User: What is the target?

Model: It is a response regulator from a Chloroflexota bacterium, possibly just one domain.

User: Here is the target sequence: MTTLLYVEDHPPARLLMQAIIAELTDCELITAESGAAARALLTQHTPDLYIIDLDLPDTDGLALAAALTQTHAAPVILVSAYAEAIQTDQFTHSDYVYLAKPLDPDDVAAAVRRALARH

And the starting minibinder: MSEEDREFETMVSRLFRSILRRKREKGKKPTIEEVAEELKEMLKKEAEKEGEEEDFELVKRQILETLRILQ

The predicted pose of the binder on its target:
């Protein structure tokens, strides 16, 4: 069973991602409301992929990605309202996948499948 | 309306259309009302599990608005 970890502080967005993953993929989703919660989940879970909102209240999303992957290496998808600017700057130079808000559920599913196929 | 609200509305609308398309590709003929009800029930169960019933009401309102627009 493939398990994804989604880090997002906005409860309606977490609920919506549950629906996206359930309807468009064969994966299971666990969610965390903060970077601290995500780190705590890694003591009990080993996610196959991380989806991290860059707009977290308690931490920098890029710093969180580094911390989580140092604990347990897995692919990373980053989500941001500012993905257009990030895509011209960071996305072309890293293995991380960037998705722009508002999310397209088909793009989310495709990004998940592509990231899992490479690892 | 805030930018976050507009983004959320767009994501709900896109999800509706994606589900309809995928079910039709599998040879099913769901109505938009059937898709909306399935989404509401799934999300209600998830919100109850997480203790997020108030946040579910926001999502439910947006599902119903999307259904109204698509009819």
């Amino acid at each position: 069973m493939t398990t994804l970890l989604y880090v997002e502080d906005h409860p309606p967005a977490r609920l919506l991602m549950q629906a996206i993953i359930a309807e468009l993929t064969d994966c299971e989703l666990i969610t965390a409301e903060s970077g601290a919660a995500a780190r705590a989940l890694l003591t009990q879970h080993t996610p196959d992929l991380y989806i991290i909102d860059l707009d977290l209240p308690d931490t920098d999303g890029l710093a969180l990605a580094a911390a989580l992957t140092q604990t347990h290496a897995a692919p990373v998808i980053l989500v941001s309202a500012y993905a257009e600017a990030i895509q011209t700057d960071q996305f072309t130079h890293s293995d991380y996948v960037y998705l722009a808000k508002p999310l397209d559920p088909d793009d989310v599913a495709a990004a998940v499948r592509r990231a899992l196929a490479r690892h | 309306m805030s930018e976050e609200d507009r983004e959320f509305e767009t994501m709900v609308s896109r999800l509706f259309r994606s589900i309809l398309r995928r079910k039709r590709e599998k040879g099913k003929k769901p109505t938009i009302e059937e898709v909306a009800e399935e989404l509401k029930e799934m999300l209600k169960k998830e919100a109850e599990k997480e203790g997020e019933e108030e946040d579910f009401e926001l999502v439910k309102r947006q599902i119903l608005e999307t259904l109204r627009i698509l009819q």

Where is the site?

Model: It covers the target's helix from Pro11 to Leu24 and the stretch from Lys101 to Asp106. All structures and binding effects here are computed, not measured.

User: Comparing each step with the best design so far, in which direction does S2T push binding?

Model: Nowhere; predicted binding stays put. Neither serine nor threonine in this binder loop keeps contact with the target.

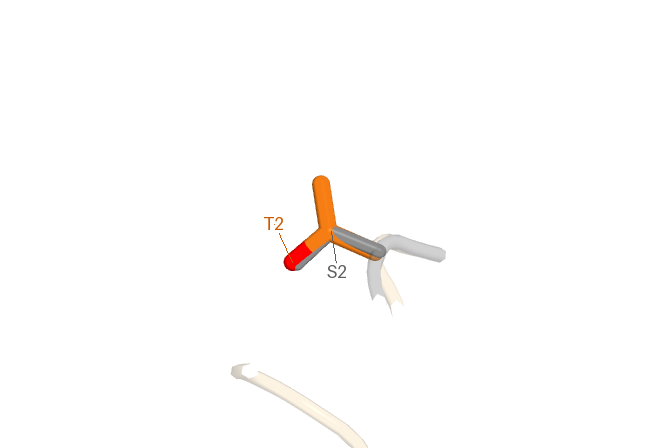
S2T, with no target residue near enough to draw; close-ups show old side chains gray, new ones orange and target residues blue. Only one of the repeated predictions is pictured each time, with dashes for its possible hydrogen bonds; the description keeps to bonds found in a majority of the models.

User: What happens to binding in the L15Q variant?

Model: It likely falls sharply. The binder's Leu15, in helix 1, rests against the target's Ile20 and Pro105. Glutamine yields no reliable pose, perhaps because its polar amide suits that greasy patch poorly.

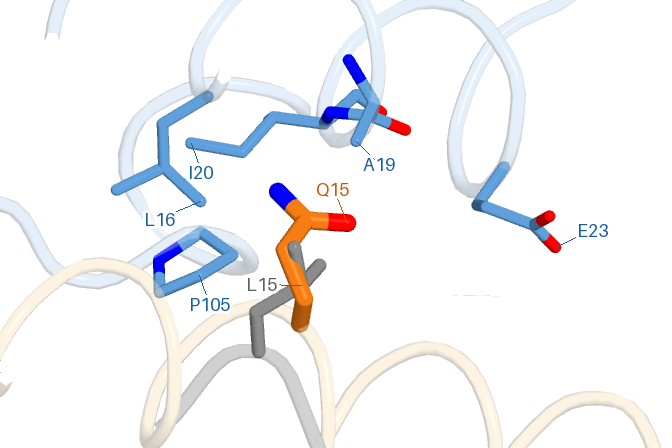
L15Q overlaid on the earlier pose, near the target's Ile20 and Pro105.

User: Is binding better after F8L, or not?

Model: Better, by prediction, so it stays. Leucine keeps phenylalanine's contacts with the target's Pro12 and Leu16. The smaller side chain may let helix 1 settle, since the binder's Glu4 now reaches the target's His10, and its Arg14 hydrogen-bonds to the target's Leu103 backbone.

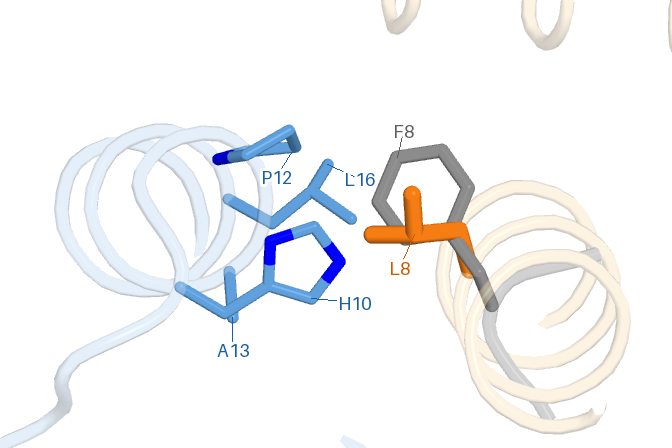
F8L beside the target's Pro12 and Leu16.

User: Which way does E52L push binding?

Model: Upward in the prediction, and it is kept. This binder loop position trades a salt bridge with the target's Arg14 for packing against its Pro11 and Leu15. Covering nonpolar surface seems worth more here than the charge pair.

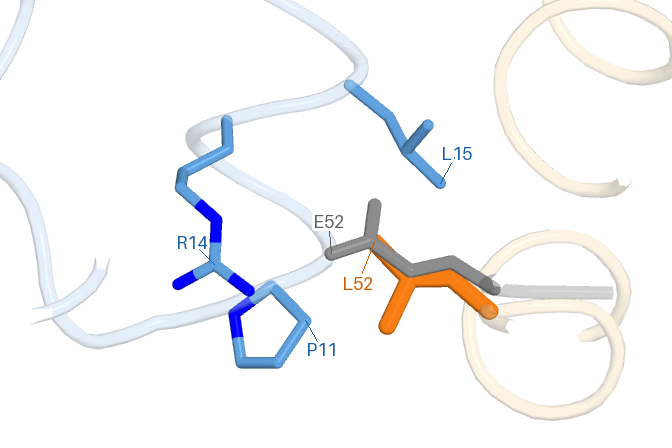
E52L with the target's Pro11, Arg14 and Leu15.

User: What happens with L43V?

Model: Binding likely goes up, and valine carries forward. The binder's Leu43, in helix 2, touches the target's Leu15 and Ala19; valine touches only Leu15. A smaller residue may fit more easily, though the contacts alone don't explain the gain.

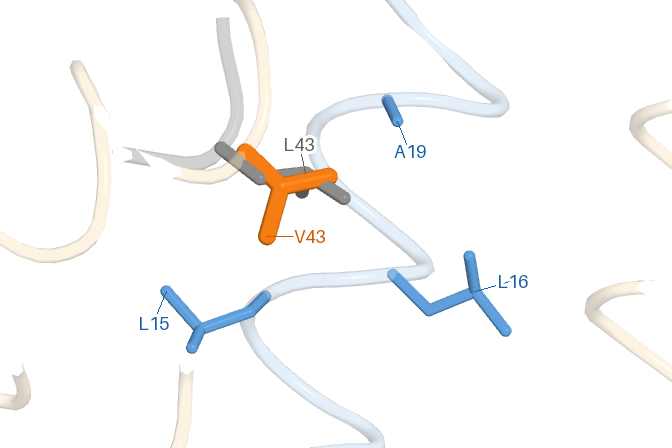
L43V near the target's Leu15 and Ala19.

User: Is binding better after R22H?

Model: Not better; it is predicted to be unchanged. Histidine lies against the target's Leu24 as arginine does, though the binder's Arg14 loses its bond to the target's Leu103 backbone.

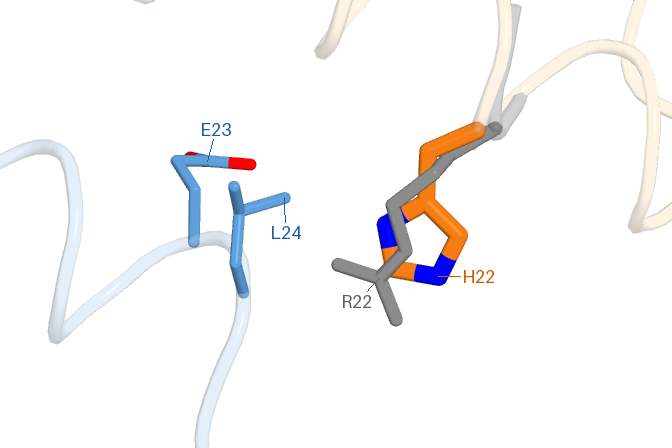
R22H beside the target's Glu23 and Leu24.

User: In which direction does F56L push binding?

Model: Steeply downward, as modelled. Both residues, in the binder's helix 3, only graze the target's Leu15, so the contacts don't explain it. The aromatic ring may support the binder's own fold.

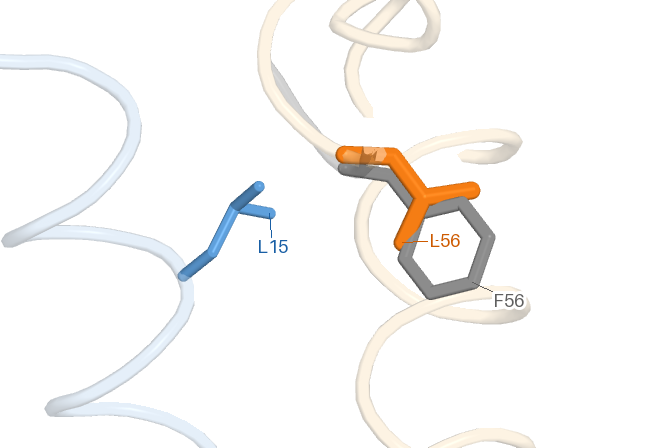
F56L near the target's Leu15.

User: What happens in the E4D variant?

Model: Binding likely stays put. The shorter acid keeps the charge and still meets the target's His10.

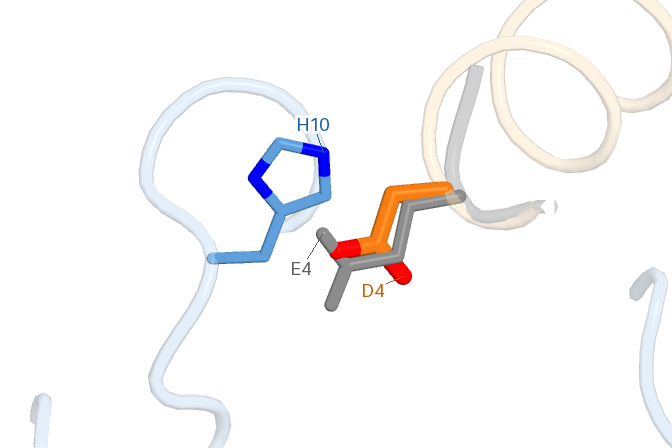
E4D beside the target's His10.

User: Is binding better after R17K/S18A/M42E, or not?

Model: No, about equal in the prediction. Binder position 17 has no lasting contact either way, and Ala18 loses serine's hydrogen bond to the target's Asp106. The binder's Glu42 keeps methionine's packing on the target's Ala19 and Glu23, but brings two negative charges close. Individual effects could be masking one another.

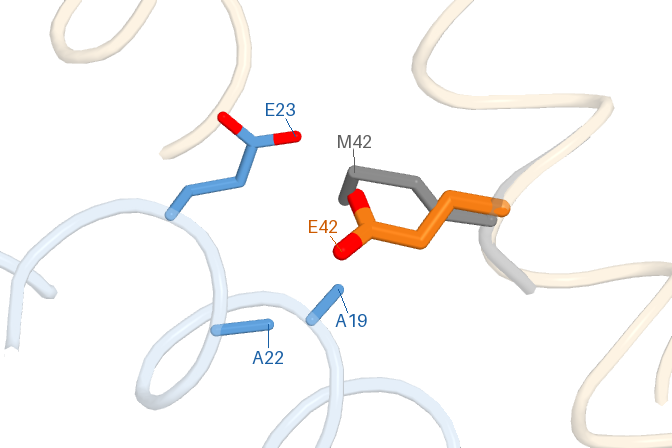
M42E with the target's Ala19, Ala22 and Glu23.

User: Where does E46R push binding?

Model: Nowhere, computationally. Arginine in helix 2 still lies against the target's Leu15 and Gln18, but loses glutamate's hydrogen bond to Gln18. Meanwhile, the binder's Arg22 gains a salt bridge with the target's Asp106.

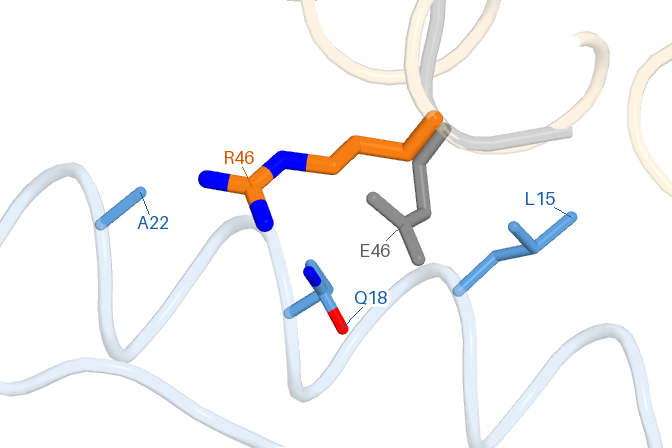
E46R near the target's Leu15 and Gln18.

User: What happens with E46S?

Model: Binding likely holds steady. Serine gives up that hydrogen bond and only brushes the target's Leu15 and Gln18, suggesting that this position contributes little.

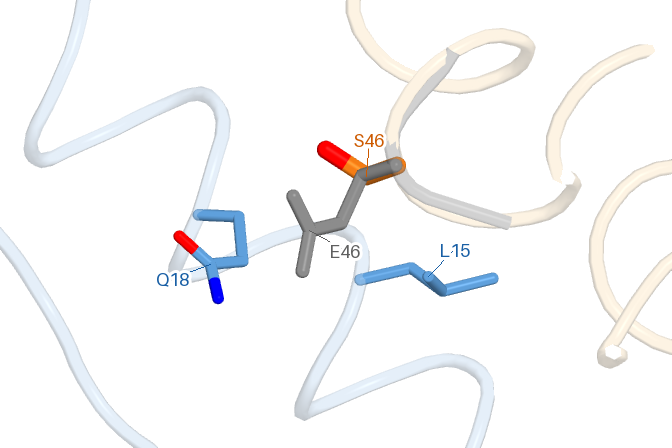
E46S near the target's Leu15 and Gln18.

User: Is binding better after R21N?

Model: Not better; the prediction is level. The binder loses a salt bridge with the target's Asp106, and its Met42 slips off the target's Ala19. Both appear dispensable, so F8L/L43V/E52L remains the best design so far.

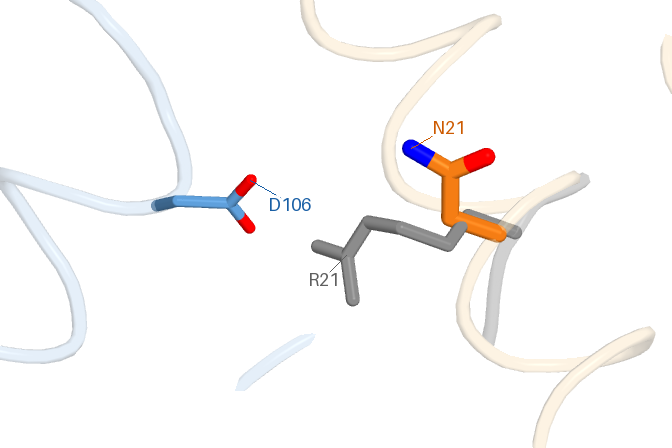
R21N near the target's Asp106.

User: In which direction does M11N/E46N/L58N push binding?

Model: Far downward, by prediction. Binder position 11 swaps packing on the target's Leu103 for a hydrogen bond to its backbone, while still touching Leu16. Position 46 keeps only its packing on the target's Gln18, position 58 leaves the target's Pro12, and the binder's Leu8 loses the target's Leu16. Reduced nonpolar packing is a plausible cause, but no single change can be blamed.

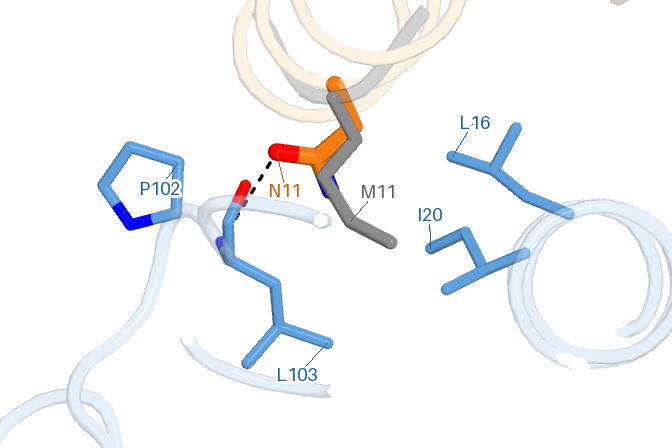
M11N among the target's Leu16, Pro102 and Leu103.

User: What happens to binding in the L15R variant?

Model: It likely drops a long way. Arginine keeps the target's Pro105 but leaves Ala19 and Ile20 for Glu23. The binder's Leu8 and Val12 also lose the target's Leu16, and its Glu7 loses the target's Pro102. A long, charged side chain here seems to unseat helix 1.

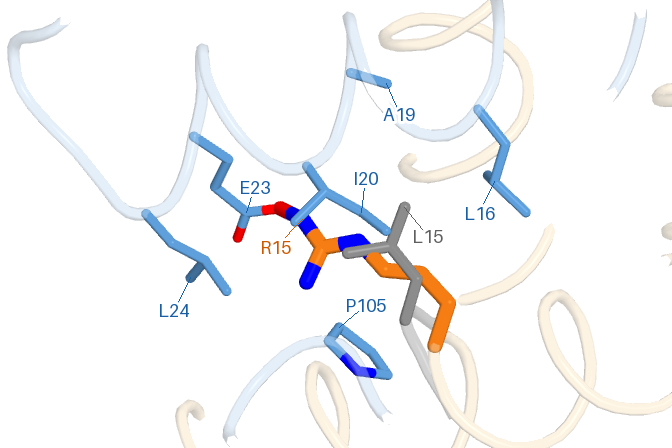
L15R with the target's Ala19, Ile20, Glu23 and Pro105.

User: Is binding better after E4K/M11E/K23R, or not?

Model: Better, yes, as modelled, and all three are kept. The binder's Lys4 still touches the target's His10 and adds salt bridges to Glu8, Asp9 and Asp53, despite the target's positive Lys101 nearby. The binder's Glu11 gives up the target's Leu16, lies against Pro102 and Leu103, and hydrogen-bonds to the Leu103 backbone.

The binder's Arg23 pairs with the target's Glu23, where lysine had no stable contact, and its Asp5 gains a hydrogen bond to the target's His10. Matching the acidic patches probably helps, though the credit belongs to the group.

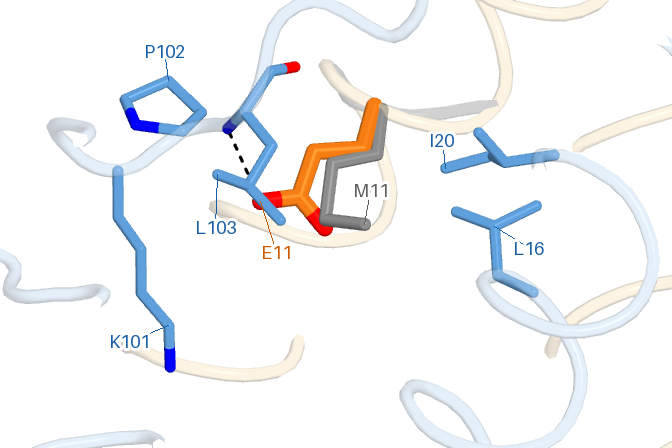
M11E among the target's Leu16, Pro102 and Leu103.

User: Which way does E11I/L15E/M42Q push binding?

Model: Sharply downward in the prediction, with no dependable pose. Previously, binder position 11 bonds to the target's Leu103 backbone, position 15 sits on Ala19, Ile20 and Pro105, and position 42 on Ala19 and Glu23. Given the other polar replacements at 15, glutamate there is the main suspect, but it isn't isolated.

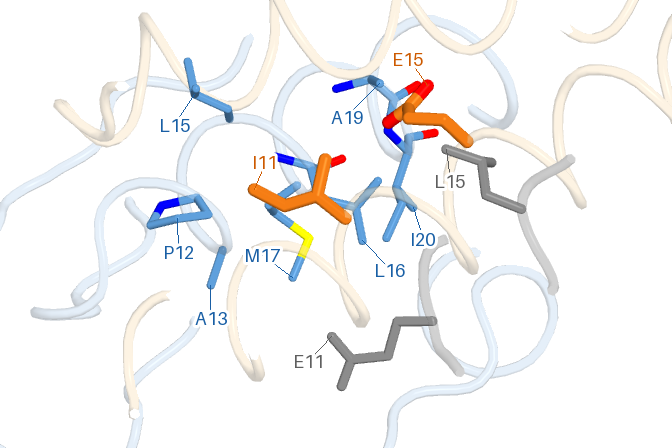
E11I/L15E overlaid on the earlier pose, near the target's Leu16, Ala19 and Ile20.

User: What happens in the D5Y/R23Q/L52A variant?

Model: Binding likely goes down heavily. Binder position 5 loses its hydrogen bond to the target's His10, and position 23 its salt bridge to the target's Glu23. The binder's Ala52 misses the target's Pro11 and scarcely reaches Leu15. The binder's Glu46 also loses its packing on the target's Leu15 and its bond to Gln18. These losses may add up, but their shares are unknown.

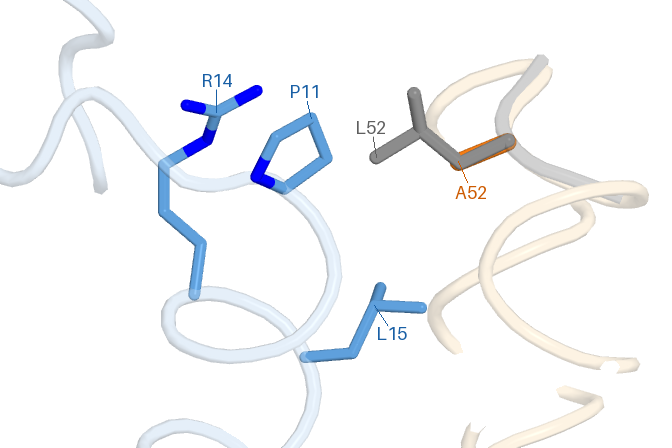
L52A with the target's Pro11, Arg14 and Leu15.

User: Which design is best overall?

Model: E4K/F8L/M11E/K23R/L43V/E52L, with a confidently modelled interface and far better predicted binding than the start.

Its sequence is: MSEKDRELETEVSRLFRSILRRRREKGKKPTIEEVAEELKEMVKKEAEKEGLEEDFELVKRQILETLRILQ

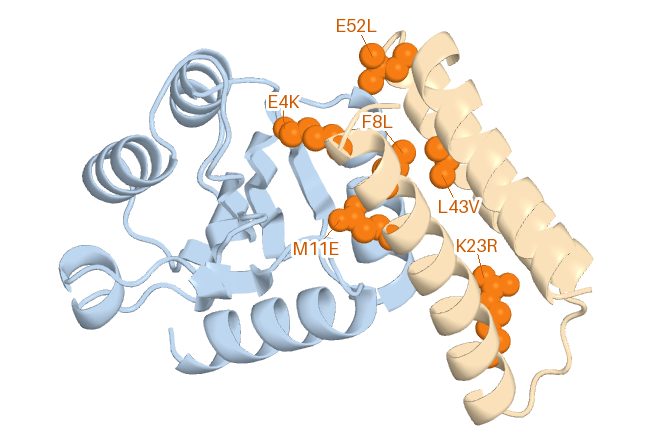
The final complex, with the target pale blue, the binder pale orange and side chains that differ from the start as orange spheres.

User: What does this target want from a binder?

Model: The predictions favor a nonpolar center. That means leucine at binder position 15 against the target's Ala19, Ile20 and Pro105, and leucine at 8 against its Pro12 and Leu16. Valine at binder position 43 and leucine at 52 cover the target's Leu15, with phenylalanine retained at 56.

Around that center, they favor the binder's Lys4, Glu11 and Arg23 as a set, with the positive residues facing target acids and Glu11 bonding to the target's backbone. Binder positions 2, 21, 22 and 46 tolerate the single changes tried. The things to avoid are polar or charged residues at binder position 15, leucine at 56, and giving up several packing contacts or polar bonds at once.